A binder for this site on uS8c, a small ribosomal subunit protein from flowering plants, has to satisfy two kinds of chemistry at once. Aromatic and aliphatic side chains offer greasy surface to bury, but charged groups lie among them, and covering a charge without giving it a partner is costly.

The target: MRAPEAANTPLRLVTKGLGLYGKVTMVRVSVLNDALKSMYNAEKRGKRQVMIRPSSKVIIKFLMVMQKHGYIGEFEYVDDHRSGKIVVELNGRLNKCGVISPRFDVGVKEIEGWTARLLPSRQFGYIVLTTSAGIMDHEEARRKNVGGKVLGFFY

The starting binder, a 71-residue minibinder: DKELRRLFEALLKAKEETKSKGMSKKERIEFFEKFYERHAKKIKKNNPKNEKKREELFLFMGTIINIILDQ

Folding the sequences together gives this model.
């Protein structure tokens, strides 16, 4: 039997550092994180759709940014008389997406430097920010001359 | 938060270093395992009584490392 350590050593060490042991507060951050993980996993498996539950305003706005740039297809809110769910069409263009936590402040002058260094290329990928003017990608934040807090990324 | 920003800068510089040296995927994983261990010790030393702060910084570091290694 192969040691689990050999198969997942780097990710397990990083996962241990992520504080997976016993933190209830991680669940709230993980609502958006779970949604983005589901999308990434479904895209990686070649699925054409993914269902996200629960829905939230933050998730919907994040999806709108991804759709605007063509990284996902159409998505539809489904009222299940609770928190709702969202069915998202996948088009094979999403390589990775995720949440960056904790949310840290980025000034408008810092946006270009950080996106260029964190993203795989300047032409592909977006940092999603929460700003006083709403949730938007880093290009829109630059155009509106606003800073904000980093919420996540996709590419 | 000054410590978070310094950690982020260190992570980005480490990414750039591994690219400039042409490291393989295996080499980058080993590099960031050592990076994580070293900086986790610094975080514990800098925040000995603040568990919440330590866990936030560990989460951040792990998240950015996973982003870097998945590229």
């Amino acid at each position: 039997m192969r040691a689990p350590e050999a198969a997942n050593t780097p990710l397990r060490l990083v996962t241990k550092g992520l504080g997976l042991y016993g933190k209830v507060t991680m669940v709230r951050v993980s609502v958006l994180n779970d949604a983005l993980k589901s999308m990434y996993n479904a895209e990686k498996r070649g699925k054409r759709q993914v269902m996200i539950r629960p829905s939230s305003k933050v998730i919907i706005k994040f999806l709108m940014v991804m759709q605007k740039h063509g990284y996902i297809g159409e998505f539809e809110y489904v009222d299940d008389h609770r928190s709702g769910k969202i069915v998202v069409e996948l088009n094979g263009r999403l390589n990775k997406c995720g949440v960056i936590s904790p949310r840290f402040d980025v000034g408008v002058k810092e946006i270009e430097g950080w996106t260029a260094r964190l993203l795989p290329s300047r032409q592909f990928g977006y940092i999603v920010l929460t700003t006083s003017a709403g949730i938007m990608d880093h290009e829109e934040a630059r155009r509106k001359n606003v800073g904000g807090k980093v919420l996540g990324f996709f590419y | 938060d000054k410590e978070l920003r310094r950690l982020f800068e260190a992570l980005l510089k480490a990414k750039e270093e591994t690219k400039s040296k042409g490291m393989s995927k295996k080499e980058r994983i080993e590099f960031f395992e050592k990076f994580y261990e070293r900086h986790a010790k610094k975080i514990k030393k800098n925040n000995p009584k603040n568990e919440k702060k330590r866990e936030e910084l560990f989460l951040f570091m792990g998240t950015i490392i996973n982003i870097i290694l998945d590229q």

All structures and binding effects here are model predictions, not experimental findings.

The binder's first helix lies against target F104, W114, R117 and L118, and its third against I100, P102 and F153. Each variant makes two substitutions in the baseline, the best binder so far.

Once L12V in helix 1 and E33Y in helix 2 are made, the predicted interaction weakens. L12 rests against target R117 and L118, while E33 only grazes T9 and L13. The variant has no reliable pose, so it is only a guess that valine is too short.

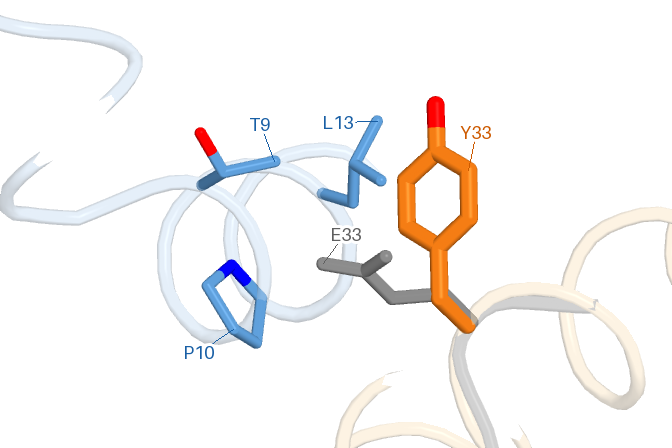
E33Y near target T9, P10 and L13, overlaid on the earlier pose, with the old side chain gray, the new one orange and target residues blue. In every panel, a dashed line is a polar contact in that particular model; only those that persist from model to model count as bonds in the text.

Given K13R in helix 1 and I65V in helix 3, the variant is expected to roughly equal the baseline, which stays. Either basic residue at 13 merely brushes target R117, and neither residue at 65 holds a steady contact.

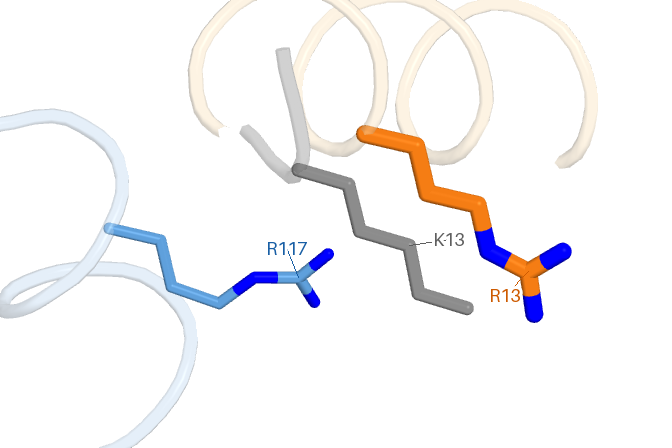
K13R beside target R117.

As I read the prediction, F8M in helix 1 with I67L in helix 3 is a gain for binding. Methionine keeps phenylalanine's contacts with target F104 and W114. Leucine retains F153 and trades I100 for L118 and Y155, while binder I64 picks up I100 as the pose shifts. The new shapes may suit these hydrophobic patches better, though neither is tested alone. Both carry forward into the new baseline.

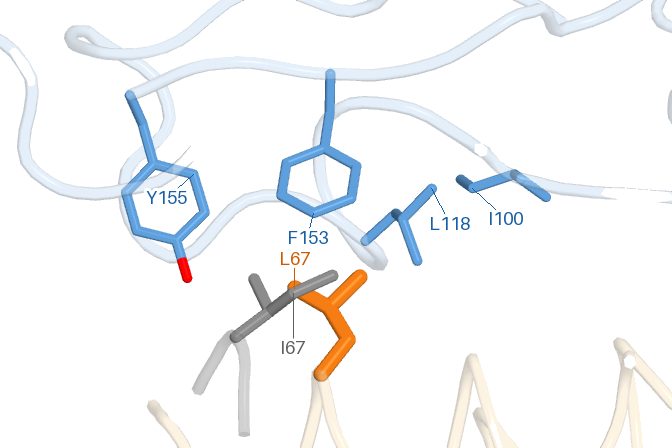
I67L among target I100, L118, F153 and Y155.

Here's what E55L and G62S, both in helix 3, do: they sharply lower predicted affinity. Position 55 loses target V24, and the new serine touches it instead. The binder shifts, pulling its L4 off P102 and F104 and its M8 off W114. A new hydrogen bond from binder D70 to Y40 seems poor compensation.

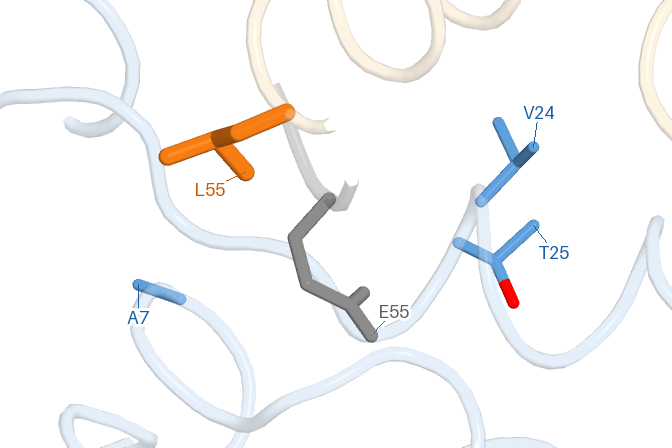
E55L with target A7, V24 and T25.

With E9Y in helix 1 and Y36F in helix 2, the modelled interaction is undermined. Tyrosine at 9 gives up a salt bridge to target R117 to lean on W114. Position 36 leaves Y21 and just skims L18. The lost charge pair is a plausible cause.

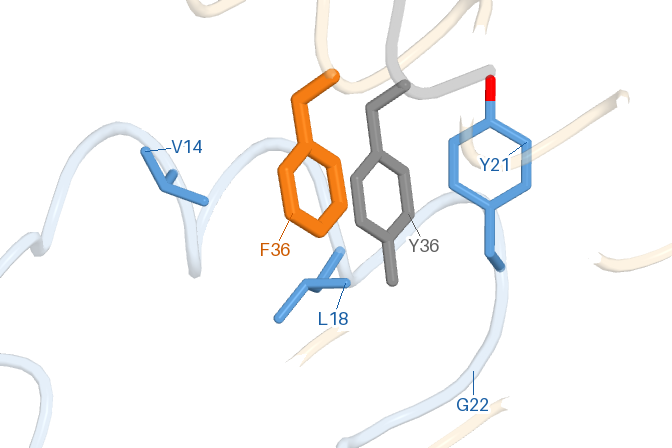
Y36F with target V14, L18, Y21 and G22.

Given F32M and Y36D in helix 2, the variant is expected to fall far short of the baseline. No dependable pose emerges. Y36 had lain against target Y21, while F32 had no steady target contact. Removing two rings and adding a charge may disturb the binder's own core.

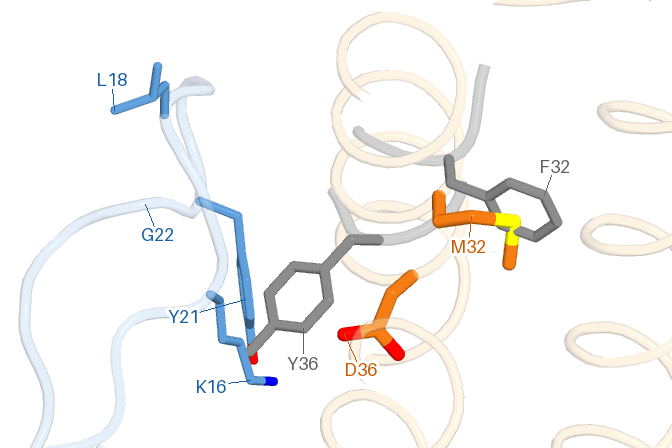
Y36D and F32M with target K16, L18, Y21 and G22.

I read R5K in helix 1 with Q71N at the tail as a predicted loss. Lysine keeps the salt bridge to target E110 and the hydrogen bond to the D105 backbone, but loses arginine's contact with F104. The shorter asparagine still touches P120 but misses the L118 backbone. Shape and reach appear to matter even when charge is conserved.

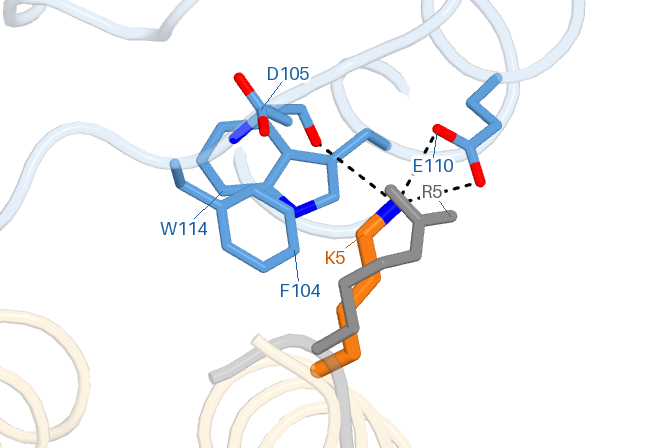
R5K with target F104, D105, E110 and W114.

Here's what L4V and E16D do in helix 1: they lower computed affinity steeply. Valine still touches target P102 and F104, and aspartate still pairs with R117. But the pose moves: binder E9 loses R117, R5 loses F104, and D1 approaches the like-charged target D105. Shorter side chains may keep their partners only by dragging the helix out of position.

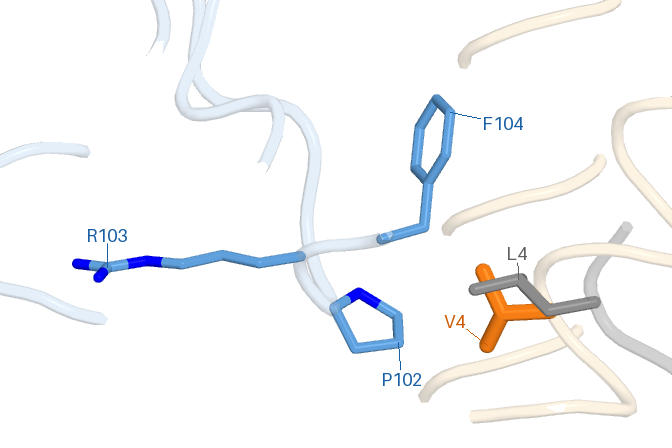
L4V beside target P102, R103 and F104.

Once M8Y in helix 1 and F60H in helix 3 are made, the predicted interaction is badly weakened, with no trustworthy pose. M8 had covered target F104 and W114, and F60 the stretch from I100 to P102. Both replacements bring polar groups to largely greasy surfaces, a likely penalty.

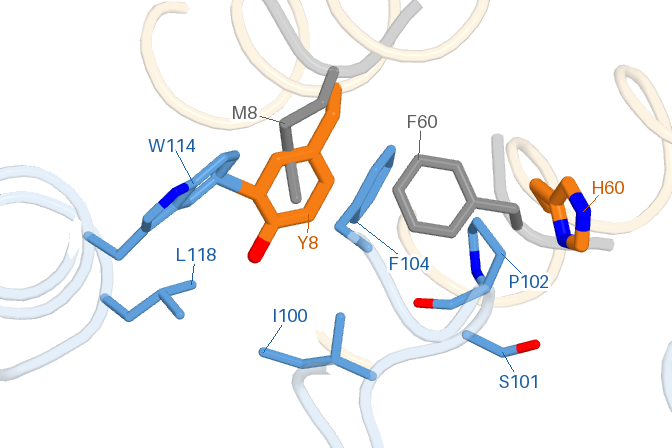
M8Y and F60H with target I100, S101, P102, F104, W114 and L118.

Given E9Y in helix 1 and E55V in helix 3, the variant is expected to trail the baseline by a wide margin. The glutamates had engaged target R117 and V24 respectively, and the model now cannot place the binder with confidence. Both variants containing E9Y fare poorly, which suggests, without isolating it, that the salt bridge matters.

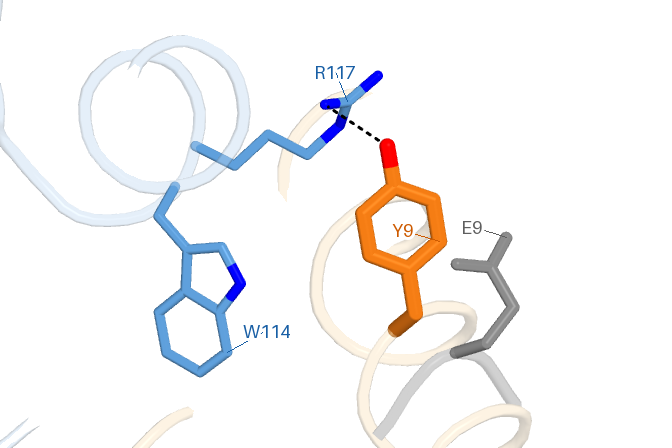
E9Y beside target W114 and R117.

The way I see it, L12E in helix 1 with D70W near the tail is a large predicted loss. Glutamate puts a charge where leucine nestled among target W114, R117 and L118, and tryptophan cannot replace the salt bridge to K96. Either could explain why no convincing pose forms.

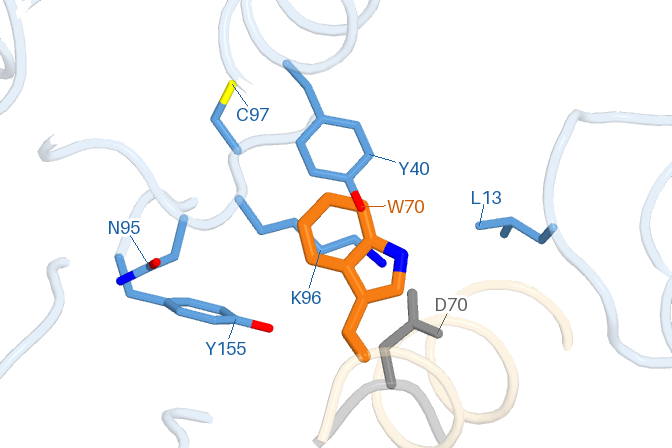
D70W near target Y40, K96 and Y155, overlaid on the earlier pose.

Here's what Y36F in helix 2 and I65F in helix 3 do: they greatly raise predicted affinity. Without its hydroxyl, the ring at 36 moves from target Y21 to the nonpolar V14. As the pose shifts, binder M8 gains L118, L59 meets S101, and F60 forms a backbone-to-backbone hydrogen bond with S101. F65 has no steady target contact, so it may act through the binder's own packing. Y36F also appeared in a weaker variant, so the credit stays with the pair, and both enter the baseline.

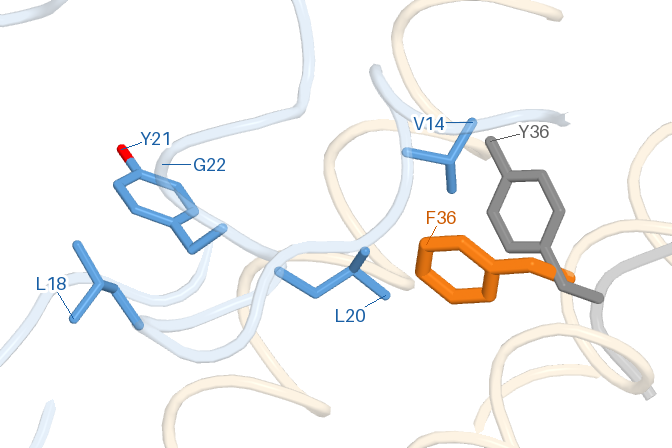
Y36F with target V14, L18, L20, Y21 and G22.

Once G62N and L67I are made in helix 3, the modelled interaction is much weaker. Asparagine only brushes target L11 and V14. Isoleucine keeps L118 and F153 and adds I100, but loses Y155, including a backbone hydrogen bond. The bond between binder F60 and target S101 also goes. Extra bulk at 62 or different branching at 67 may unseat the helix.

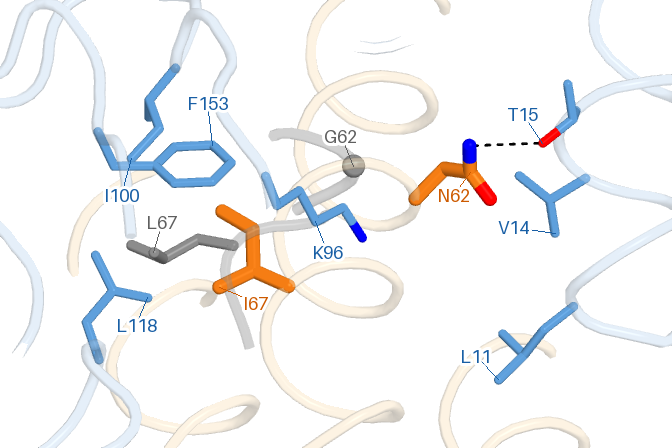
L67I and G62N with target L11, V14, I100, L118 and F153.

Given L12A in helix 1 and L67R in helix 3, the variant is expected to bind far less well, and its pose is uncertain. Alanine probably leaves a gap against target W114, R117 and L118, while arginine brings a charge to the hydrophobic patch of L118, F153 and Y155.

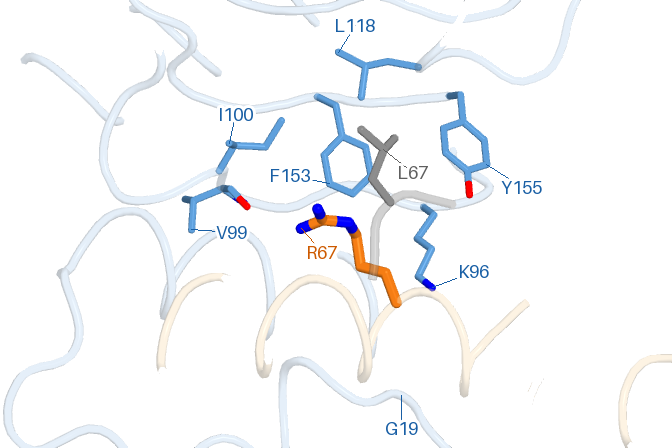
L67R near target I100, L118, F153 and Y155, overlaid on the earlier pose.

To my eye, M8H in helix 1 with L67Q in helix 3 is a heavy loss for computed binding. No credible pose results. M8 had rested on target F104, W114 and L118, and L67 on L118, F153 and Y155. The replacements are similar in size but polar, so I suspect the cost of stripping away their water.

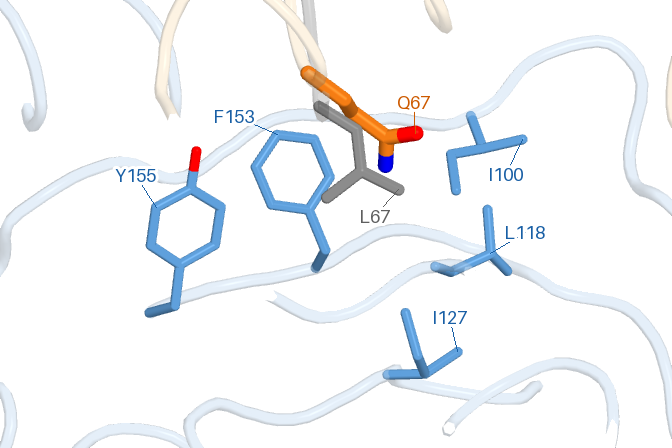
L67Q with target I100, L118, I127, F153 and Y155.

Here's what F58M and L59E do in helix 3: they leave predicted affinity about unchanged. Methionine gives up the ring's contacts with target V14 and V24, while glutamate stays against S101 and adds a hydrogen bond to it. The pose shifts, and the effects may cancel or both be small. The baseline stays.

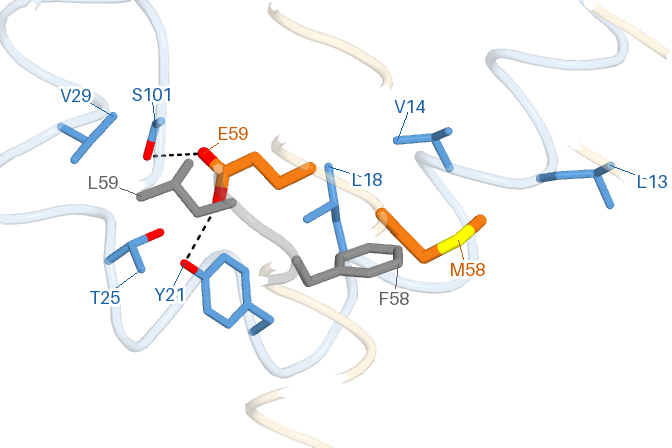
L59E and F58M with target V14, L18, Y21 and S101.

The best design overall carries F8M, Y36F, I65F and I67L. It is predicted to bind far better than the start, with a confidently modelled interface.

Its sequence: DKELRRLMEALLKAKEETKSKGMSKKERIEFFEKFFERHAKKIKKNNPKNEKKREELFLFMGTIFNLILDQ

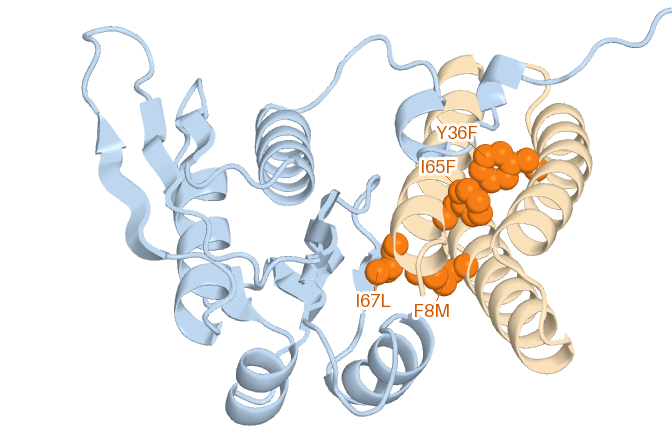
The final complex, with the target pale blue, the binder pale orange and side chains that differ from the start as orange spheres.

Since substitutions came in pairs, what this target wants is partly inference. The predictions favor a hydrophobic face on helix 1, with binder L4, M8 and L12 covering target P102, F104, W114 and L118. Around it they favor well-matched charges: binder R5 for target E110, E9 and E16 for R117, and D70 for K96, with Q71 long enough to reach the L118 backbone.

On helix 3, they favor binder F60 along target I100 to F104, a compact glycine at 62, and leucine at 67 against L118, F153 and Y155. Phenylalanines at 36 and 65 do well together, although only F36 steadily touches the target, at V14. Positions 13, 58 and 59 look more forgiving.

The predictions argue against polar or charged side chains at 8, 12, 60 and 67, shorter ones at 4, 12 and 16, and trading the salt bridges at 9 and 70 for aromatic bulk.